Client: What is the target?

Consultant: It is an ArsR-family DNA-binding transcriptional regulator from Streptosporangiales, possibly just one domain of the protein. The site is largely helical, and the binder is a nanobody.

Client: These are the sequences, each numbered sequentially, with no antibody numbering scheme.

Target: MVTGRTFEALAHERRRQVLRILRTHDQLSAGEIAAHLSISRPTLSGHLNVLKDADLIVGERDGTTIWYRLNTSVMEDVLYLVFDLMSKEHTAVTRVEPLPCDRGASVPEAV

Starting nanobody: QVQLQESGGGLVQAGGSLRLSCAASGNSISDLLIGWYRQAPGKEREFVAAIFTRGATFYADSVKGRFTISRDNAKNTVYLQMNSLKPEDTAVYYCASLILGYWGQGTQVTVSS

The two are predicted to dock like this:
Amino acid sequence: MVTGRTFEALAHERRRQVLRILRTHDQLSAGEIAAHLSISRPTLSGHLNVLKDADLIVGERDGTTIWYRLNTSVMEDVLYLVFDLMSKEHTAVTRVEPLPCDRGASVPEAV
Amino acid sequence: QVQLQESGGGLVQAGGSLRLSCAASGNSISDLLIGWYRQAPGKEREFVAAIFTRGATFYADSVKGRFTISRDNAKNTVYLQMNSLKPEDTAVYYCASLILGYWGQGTQVTVSS
């Protein structure tokens, strides 16, 4: 679901860098992300929390490690919004209720 | 781990039609936002069309009304139907998973006058 928090999370350069790295990897731990960006773990932790609260990334715990990956459903919703805003005509699309509430549901089952 | 493979390119006369295919493996096409891009020699790669997982489609102005993007989940394939082709459509056409950043190898489309 795309909200004002989604756009606030995207506005920061470091958070966009996190998303880019997660786009090219299946999943990464916080330590691996910090190493890729050459930033401290405390600095990264704040950014990861903002991204998680905005639903742009998902953390999955496996033992003592949290593995992060992109939330592709939310990323797609952001792109849809931009494409729709740039459209000069009403496209006959599968209608999802406009923001702030709607999600095209792709529901990963928890296991 | 998505692999995308284009096919269906070739040589066609102006005014003709061609259908490109983008077959996915390693993931279900129904879970992917797929786009088509093209690159003519000496030019930047440009957006052509996209189909969202929920079925919404978007097109570049230069191809609206002539190209149609569609998806066949049973064949795990996205198609680009290209009608009323012009010499300006000559390019290498690529399919991509826009969110995940996986690209196919490209298929050449050449439109002769």
């Amino acid at each position: 679901m795309v909200t004002g928090r989604t756009f606030e999370a995207l506005a920061h350069e470091r958070r966009r860098q996190v998303l880019r790295i997660l786009r090219t990897h299946d999943q990464l731990s916080a330590g691996e992300i910090a190493a890729h960006l050459s930033i401290s773990r405390p600095t990264l932790s704040g950014h990861l929390n903002v991204l998680k609260d905005a639903d742009l990334i998902v953390g999955e715990r496996d033992g003592t490690t949290i593995w992060y990956r992109l939330n592709t459903s939310v990323m797609e919703d952001v792109l849809y919004l931009v494409f729709d805003l740039m459209s000069k005509e009403h496209t006959a699309v599968t209608r999802v209720e406009p923001l702030p509430c709607d999600r095209g549901a792709s529901v990963p089952e928890a296991v | 781990q998505v692999q995308l493979q284009e096919s269906g390119g070739g040589l066609v006369q102006a005014g003709g039609s061609l259908r490109l295919s983008c077959a996915a493996s390693g993931n279900s096409i129904s879970d992917l936002l797929i786009g088509w891009y093209r690159q003519a020699p000496g030019k930047e790669r440009e957006f052509v069309a996209a189909i969202f997982t929920r079925g919404a489609t978007f097109y570049a102005d230069s191809v609206k009304g002539r190209f149609t993007i569609s998806r066949d989940n049973a064949k795990n394939t996205v198609y680009l139907q290209m009608n009323s082709l012009k010499p300006e459509d000559t390019a290498v056409y690529y399919c991509a998973s826009l969110i995940l950043g996986y690209w196919g190898q490209g298929t050449q489309v050449t439109v002769s006058s």

How do they meet?

Consultant: The nanobody's CDR2 lies against the target's helical residues E76, L79, Y80, F83 and D84, while CDR3 reaches the target's R23, T72 and M75. All structures and outcomes here come from computational prediction, and none is confirmed by experiment. Mutations are always in the nanobody, and each trial is compared with the parent sequence, the best design so far.

Client: What does L33F do in the first trial?

Consultant: It is expected to hurt. In CDR1, L33 rests against the target's E76 and L79. Phenylalanine keeps those contacts and adds F83, but the pose shifts. The larger ring may fit only by displacing the nanobody.

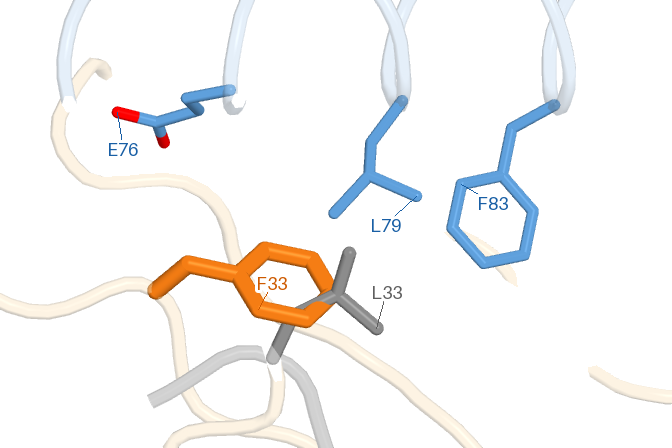
L33F beside the target's E76, L79 and F83, with the old side chain gray, the new one orange and target residues blue. Here and below, any dashes link polar atoms that lie close in one sampled model; the discussion ignores those that don't recur across predictions.

Client: How about F52G with L98F?

Consultant: That pair is expected to hurt badly. F52 in CDR2 covers the target's E76, L79, Y80 and F83, and L98 in CDR3 hydrogen-bonds through its backbone to the target's R23. The variant has no reliable placement. Glycine probably leaves a hollow where the ring sits, though L98F may contribute.

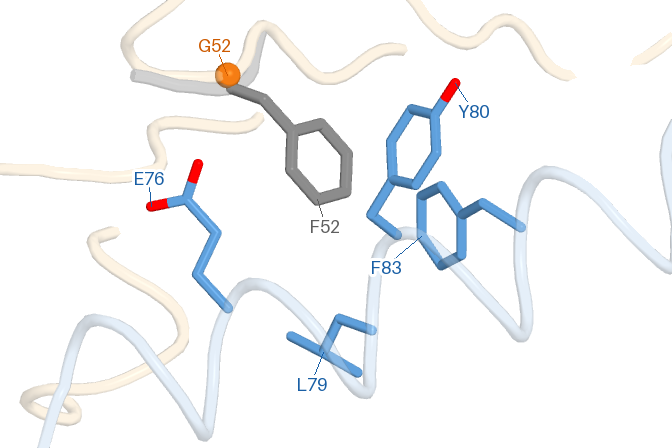
F52G laid onto the parent's pose, with the target's E76, L79, Y80 and F83.

Client: And F52N, T53I and L100Q together?

Consultant: They are expected to hurt severely, leaving the binding mode uncertain. Asparagine puts a polar group in place of the F52 ring. Isoleucine lacks the hydroxyl of T53, which bonds to the target's E76 through both side chain and backbone. In CDR3, L100 only grazes the target's R23 and T72. The CDR2 losses look likelier causes, but the trial cannot separate them.

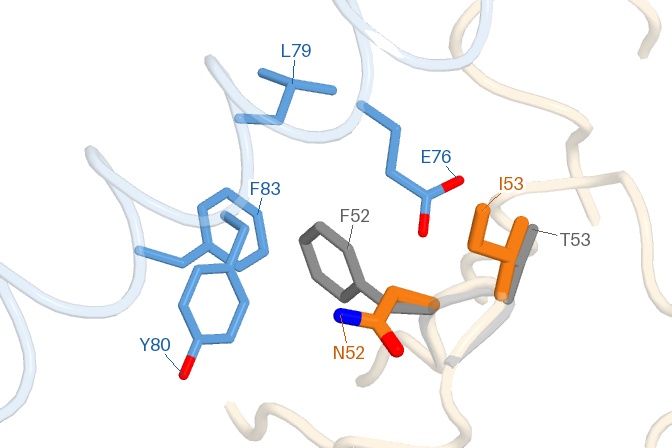
F52N and T53I laid onto the parent's pose, with the target's E76, L79, Y80 and F83.

Client: What happens with F58M?

Consultant: This one mutation is expected to hurt a great deal. F58 in CDR2 lies against the target's Y80, F83 and D84, and with methionine no dependable pose emerges. Both side chains are hydrophobic, so the flat, rigid ring may be what suits those aromatic neighbours.

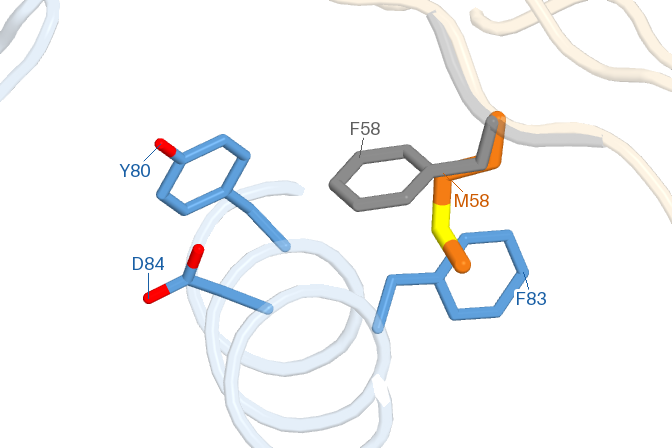
F58M laid onto the parent's pose, with the target's Y80, F83 and D84.

Client: What about R54L?

Consultant: It is expected to hurt. R54 in CDR2 forms a salt bridge with the target's D77, which leucine cannot make, and the placement becomes uncertain. The charge pair plausibly helps position this parent sequence.

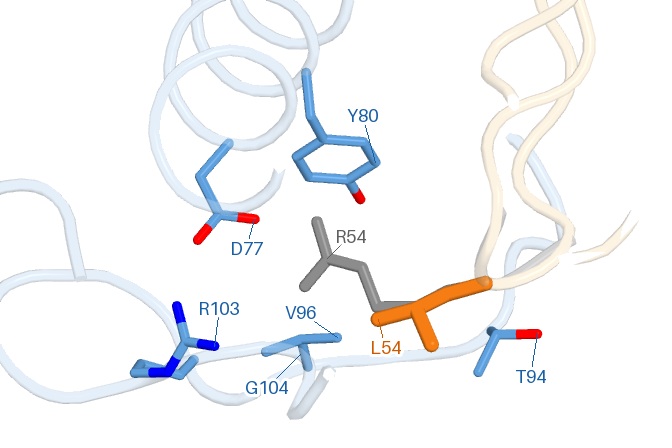
R54L laid onto the parent's pose, with target residues including D77 and Y80.

Client: How do S97D and G101D fare?

Consultant: Together they are expected to help. Both original CDR3 residues merely brush the target's R23. In a shifted pose, D101 makes a backbone-to-backbone hydrogen bond with R23 and rests on the target's T24, while the nanobody's L100 settles against T72. D97 has no lasting contact. The loop seems better seated, though neither mutation can be credited alone. Both enter the parent sequence.

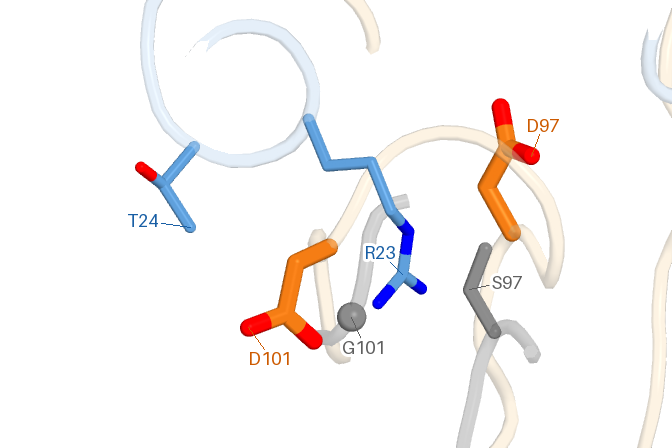
S97D and G101D with the target's R23 and T24.

Client: What does I99S do?

Consultant: It is expected to hurt sharply. I99 in CDR3 nestles among the target's T72, M75, E76 and L79, and its backbone bonds to R23. With serine, the prediction finds no trustworthy pose. A small polar side chain presumably cannot fill this largely nonpolar space.

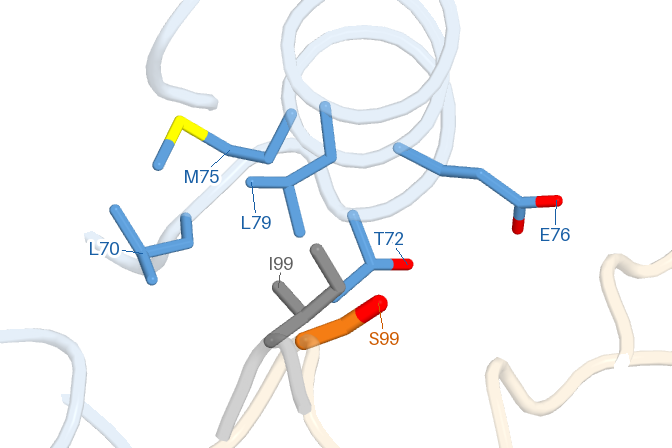
I99S laid onto the parent's pose, with the target's L70, T72, M75, E76 and L79.

Client: And D97S with L100T?

Consultant: The combination is expected to hurt. Position 97 has no stable contact either way, but T100 only skims the target's R23 and T72, where leucine sits firmly on T72. The pose moves, and the nanobody's D101 trades its backbone bond with R23 for a salt bridge. Shortening residue 100 may loosen the loop, although the reversion at 97 could matter too.

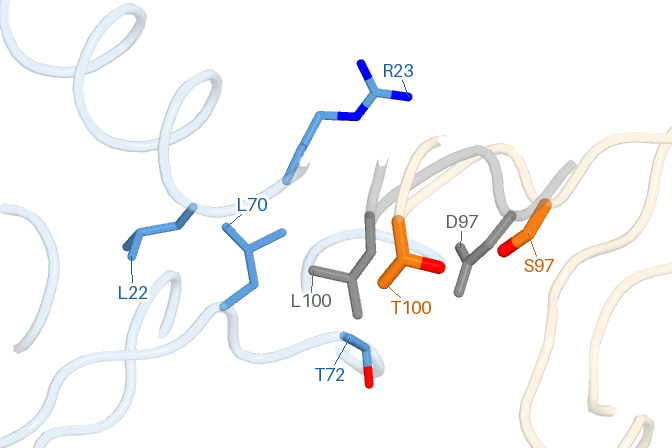
D97S and L100T with the target's L22, R23, L70 and T72.

Client: What about L100Y?

Consultant: That mutation is expected to help. Leucine lies against the target's T72, whereas tyrosine also reaches R23 and L70. Its broad ring can cover both a leucine and the nonpolar stem of an arginine, which likely explains the gain. Y100 joins the parent sequence.

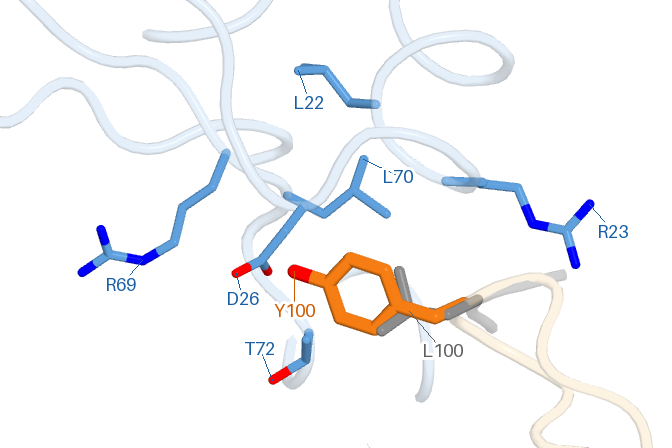
L100Y, with the old binder laid onto the new pose, near target residues including R23, L70 and T72.

Client: How does a trial of L33V, T57I and L98M turn out?

Consultant: The three are expected to help. V33 keeps the target's E76 but lets go of L79. M98 retains the backbone bond to R23 and the contact with F83 that leucine has in this parent, and adds L79. In CDR2, I57 faintly touches the target's T94 and R95, where threonine has no regular partner. The pose shifts, and the nanobody's I99 also leaves L79. Repacking around L79 may be responsible, but no single mutation is isolated. All three carry forward.

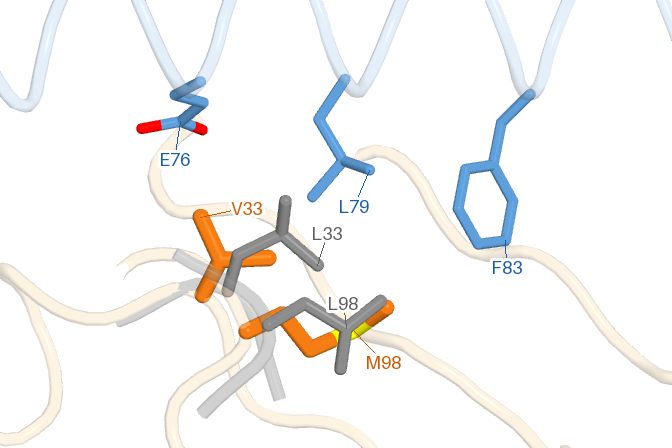
L33V and L98M with the target's E76, L79 and F83.

Client: What about V33Y, R54K and Y102L?

Consultant: They are expected to hurt greatly, with no convincing pose remaining. V33 sits against the target's E76. In this parent, R54 only grazes the target's E76 and P100, and Y102 in CDR3 just brushes the target's D26. Crowding by tyrosine at 33 would agree with L33F, but the other mutations may share the blame.

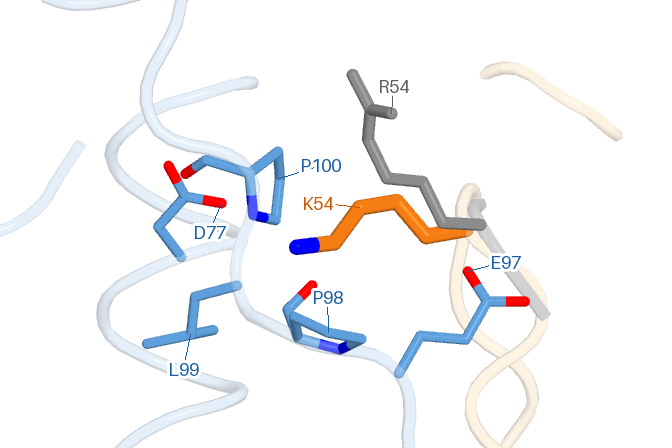
R54K laid onto the parent's pose, with target residues including D77 and P100.

Client: And T53H with Y102K?

Consultant: This pair is expected to hurt heavily. Histidine keeps threonine's hydrogen bonds and packing with the target's E76, while residue 102 swaps a glancing contact with D26 for one with T24. The pose shifts, and the nanobody's D101 loses its backbone bond to the target's R23. That loss may contribute, but the contacts do not fully explain so large an effect.

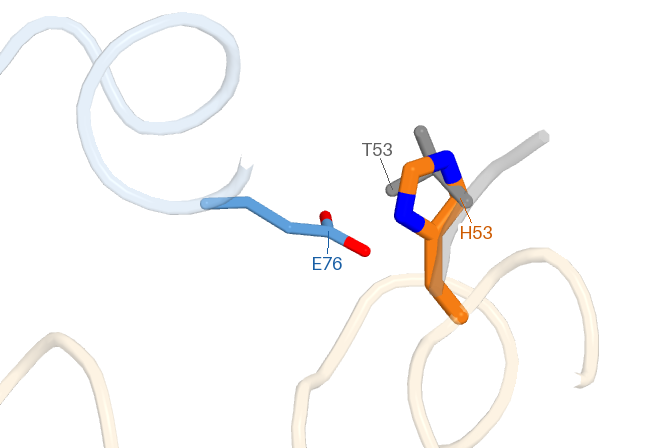
T53H with the target's E76.

Client: What do Y59W and Y100W do?

Consultant: They are expected to hurt. In CDR2, residue 59 moves from grazing the target's T94 to grazing H90 through V93. W100 keeps tyrosine's contacts with the target's R23, L70 and T72 and adds D26, in a shifted pose. Either bulky ring could disturb the fit, and the wider contact brings no predicted gain.

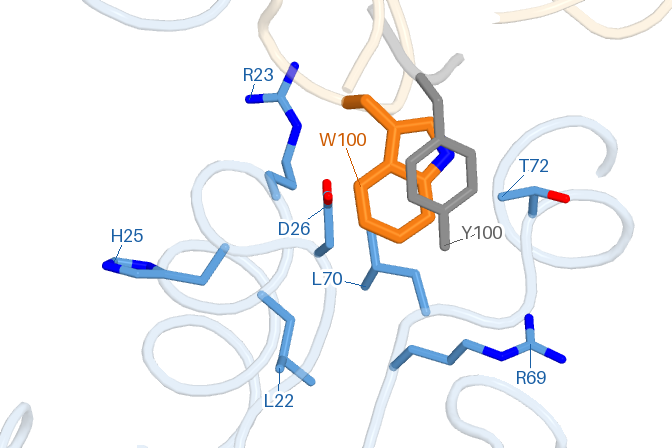
Y100W with target residues including R23, D26, L70 and T72.

Client: How about F58N?

Consultant: It is expected to hurt. Asparagine still meets the target's F83 but loses Y80 and D84, and the pose changes. As with F58M, the result suggests that this patch suits an aromatic ring.

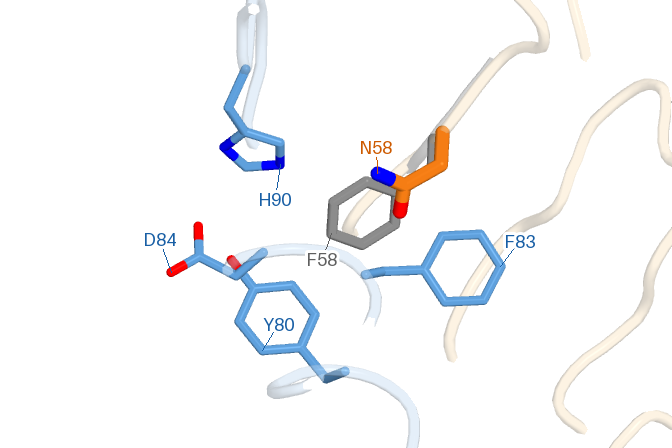
F58N with the target's Y80, F83, D84 and H90.

Client: And F52V?

Consultant: Valine here is expected to hurt badly, and the nanobody can no longer be placed reliably. Though hydrophobic, it is probably too short to span the target's E76, L79, Y80 and F83 as phenylalanine does. This trial shows that changing F52 alone is enough for a large predicted loss.

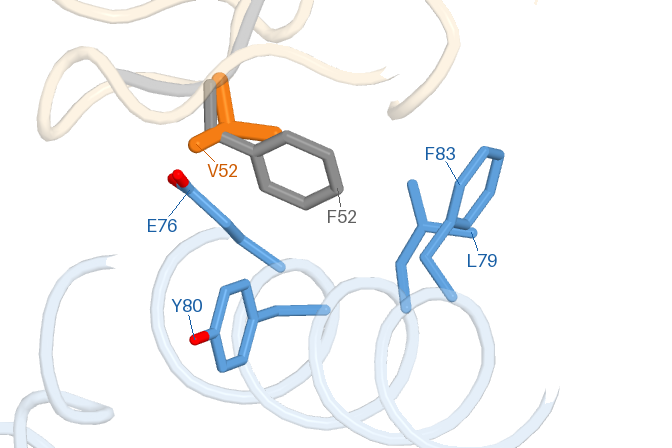
F52V laid onto the parent's pose, with the target's E76, L79, Y80 and F83.

Client: What happens with F52W, M98I and D101W?

Consultant: The set is expected to hurt severely and yields no settled pose. It enlarges the ring over the target's L79, Y80 and F83, puts a branched residue where M98 meets L79 and F83, and adds bulk where D101 meets R23 and T24. Crowding is plausible at any of these places.

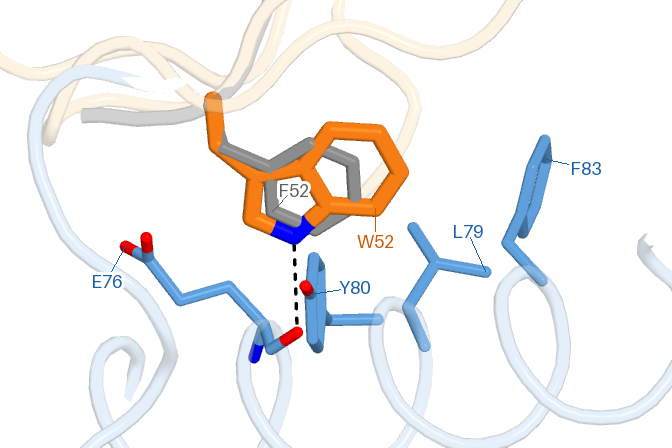
F52W with the target's E76, L79, Y80 and F83.

Client: What about M98L?

Consultant: It is expected to make little difference. Leucine keeps the backbone bond to the target's R23 and the contact with L79, losing F83. This suggests that the earlier three-mutation gain owes more to L33V, T57I or both. The parent sequence keeps M98.

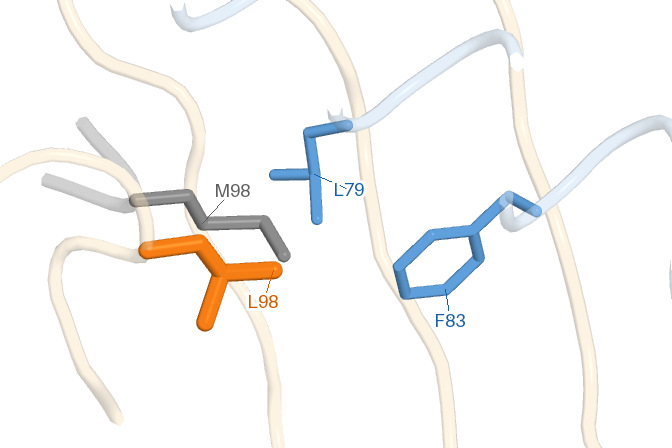
M98L with the target's L79 and F83.

Client: And V33M with F52I?

Consultant: Together they are expected to hurt a great deal, leaving the pose unresolved. Methionine lengthens the side chain beside the target's E76, and isoleucine replaces the ring covering E76, L79, Y80 and F83. Given F52V, losing the ring could suffice, though V33M is not tested alone.

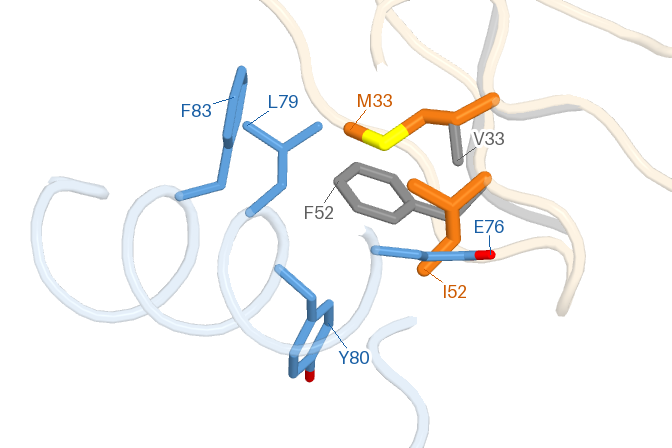
V33M and F52I laid onto the parent's pose, with the target's E76, L79, Y80 and F83.

Client: Which design is best overall?

Consultant: The one carrying L33V, T57I, S97D, L98M, L100Y and G101D. It is predicted to bind far better than the starting nanobody, with a confidently modelled interface.

Final nanobody: QVQLQESGGGLVQAGGSLRLSCAASGNSISDLVIGWYRQAPGKEREFVAAIFTRGAIFYADSVKGRFTISRDNAKNTVYLQMNSLKPEDTAVYYCADMIYDYWGQGTQVTVSS

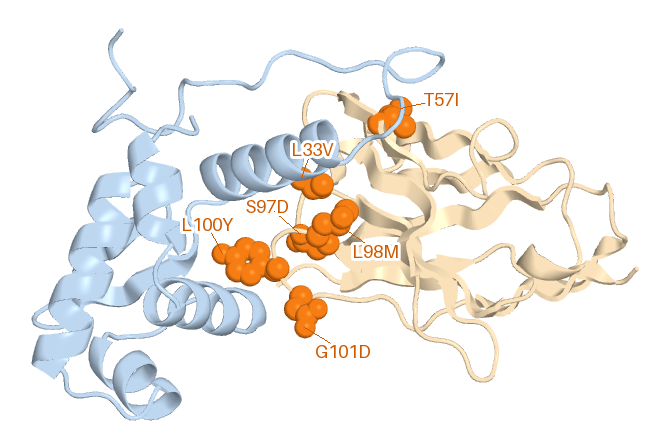
The whole final complex, with the target pale blue, the binder pale orange and side chains that differ from the start as orange spheres.

Client: So what does this target want from a binder?

Consultant: The predictions favor phenylalanine at nanobody positions 52 and 58, against the helical face around the target's Y80 and F83, with T53 hydrogen-bonding to E76. In the framework, F47 adds packing against the target's F83, and D61 pairs with its K88.

In CDR3, they favor methionine or leucine at 98, hydrophobic isoleucine at 99 near the target's M75, and tyrosine at 100 across R23, L70 and T72. The backbones of 98, 99 and 101 bond to the target's R23, in a loop whose aspartates at 97 and 101 are favored as a pair.

They argue against replacing either CDR2 phenylalanine, putting a ring at 33, a small polar residue at 99 or leucine at 54, and making changes that cost the backbone bond between D101 and the target's R23. Extra bulk can add contacts and still weaken predicted binding.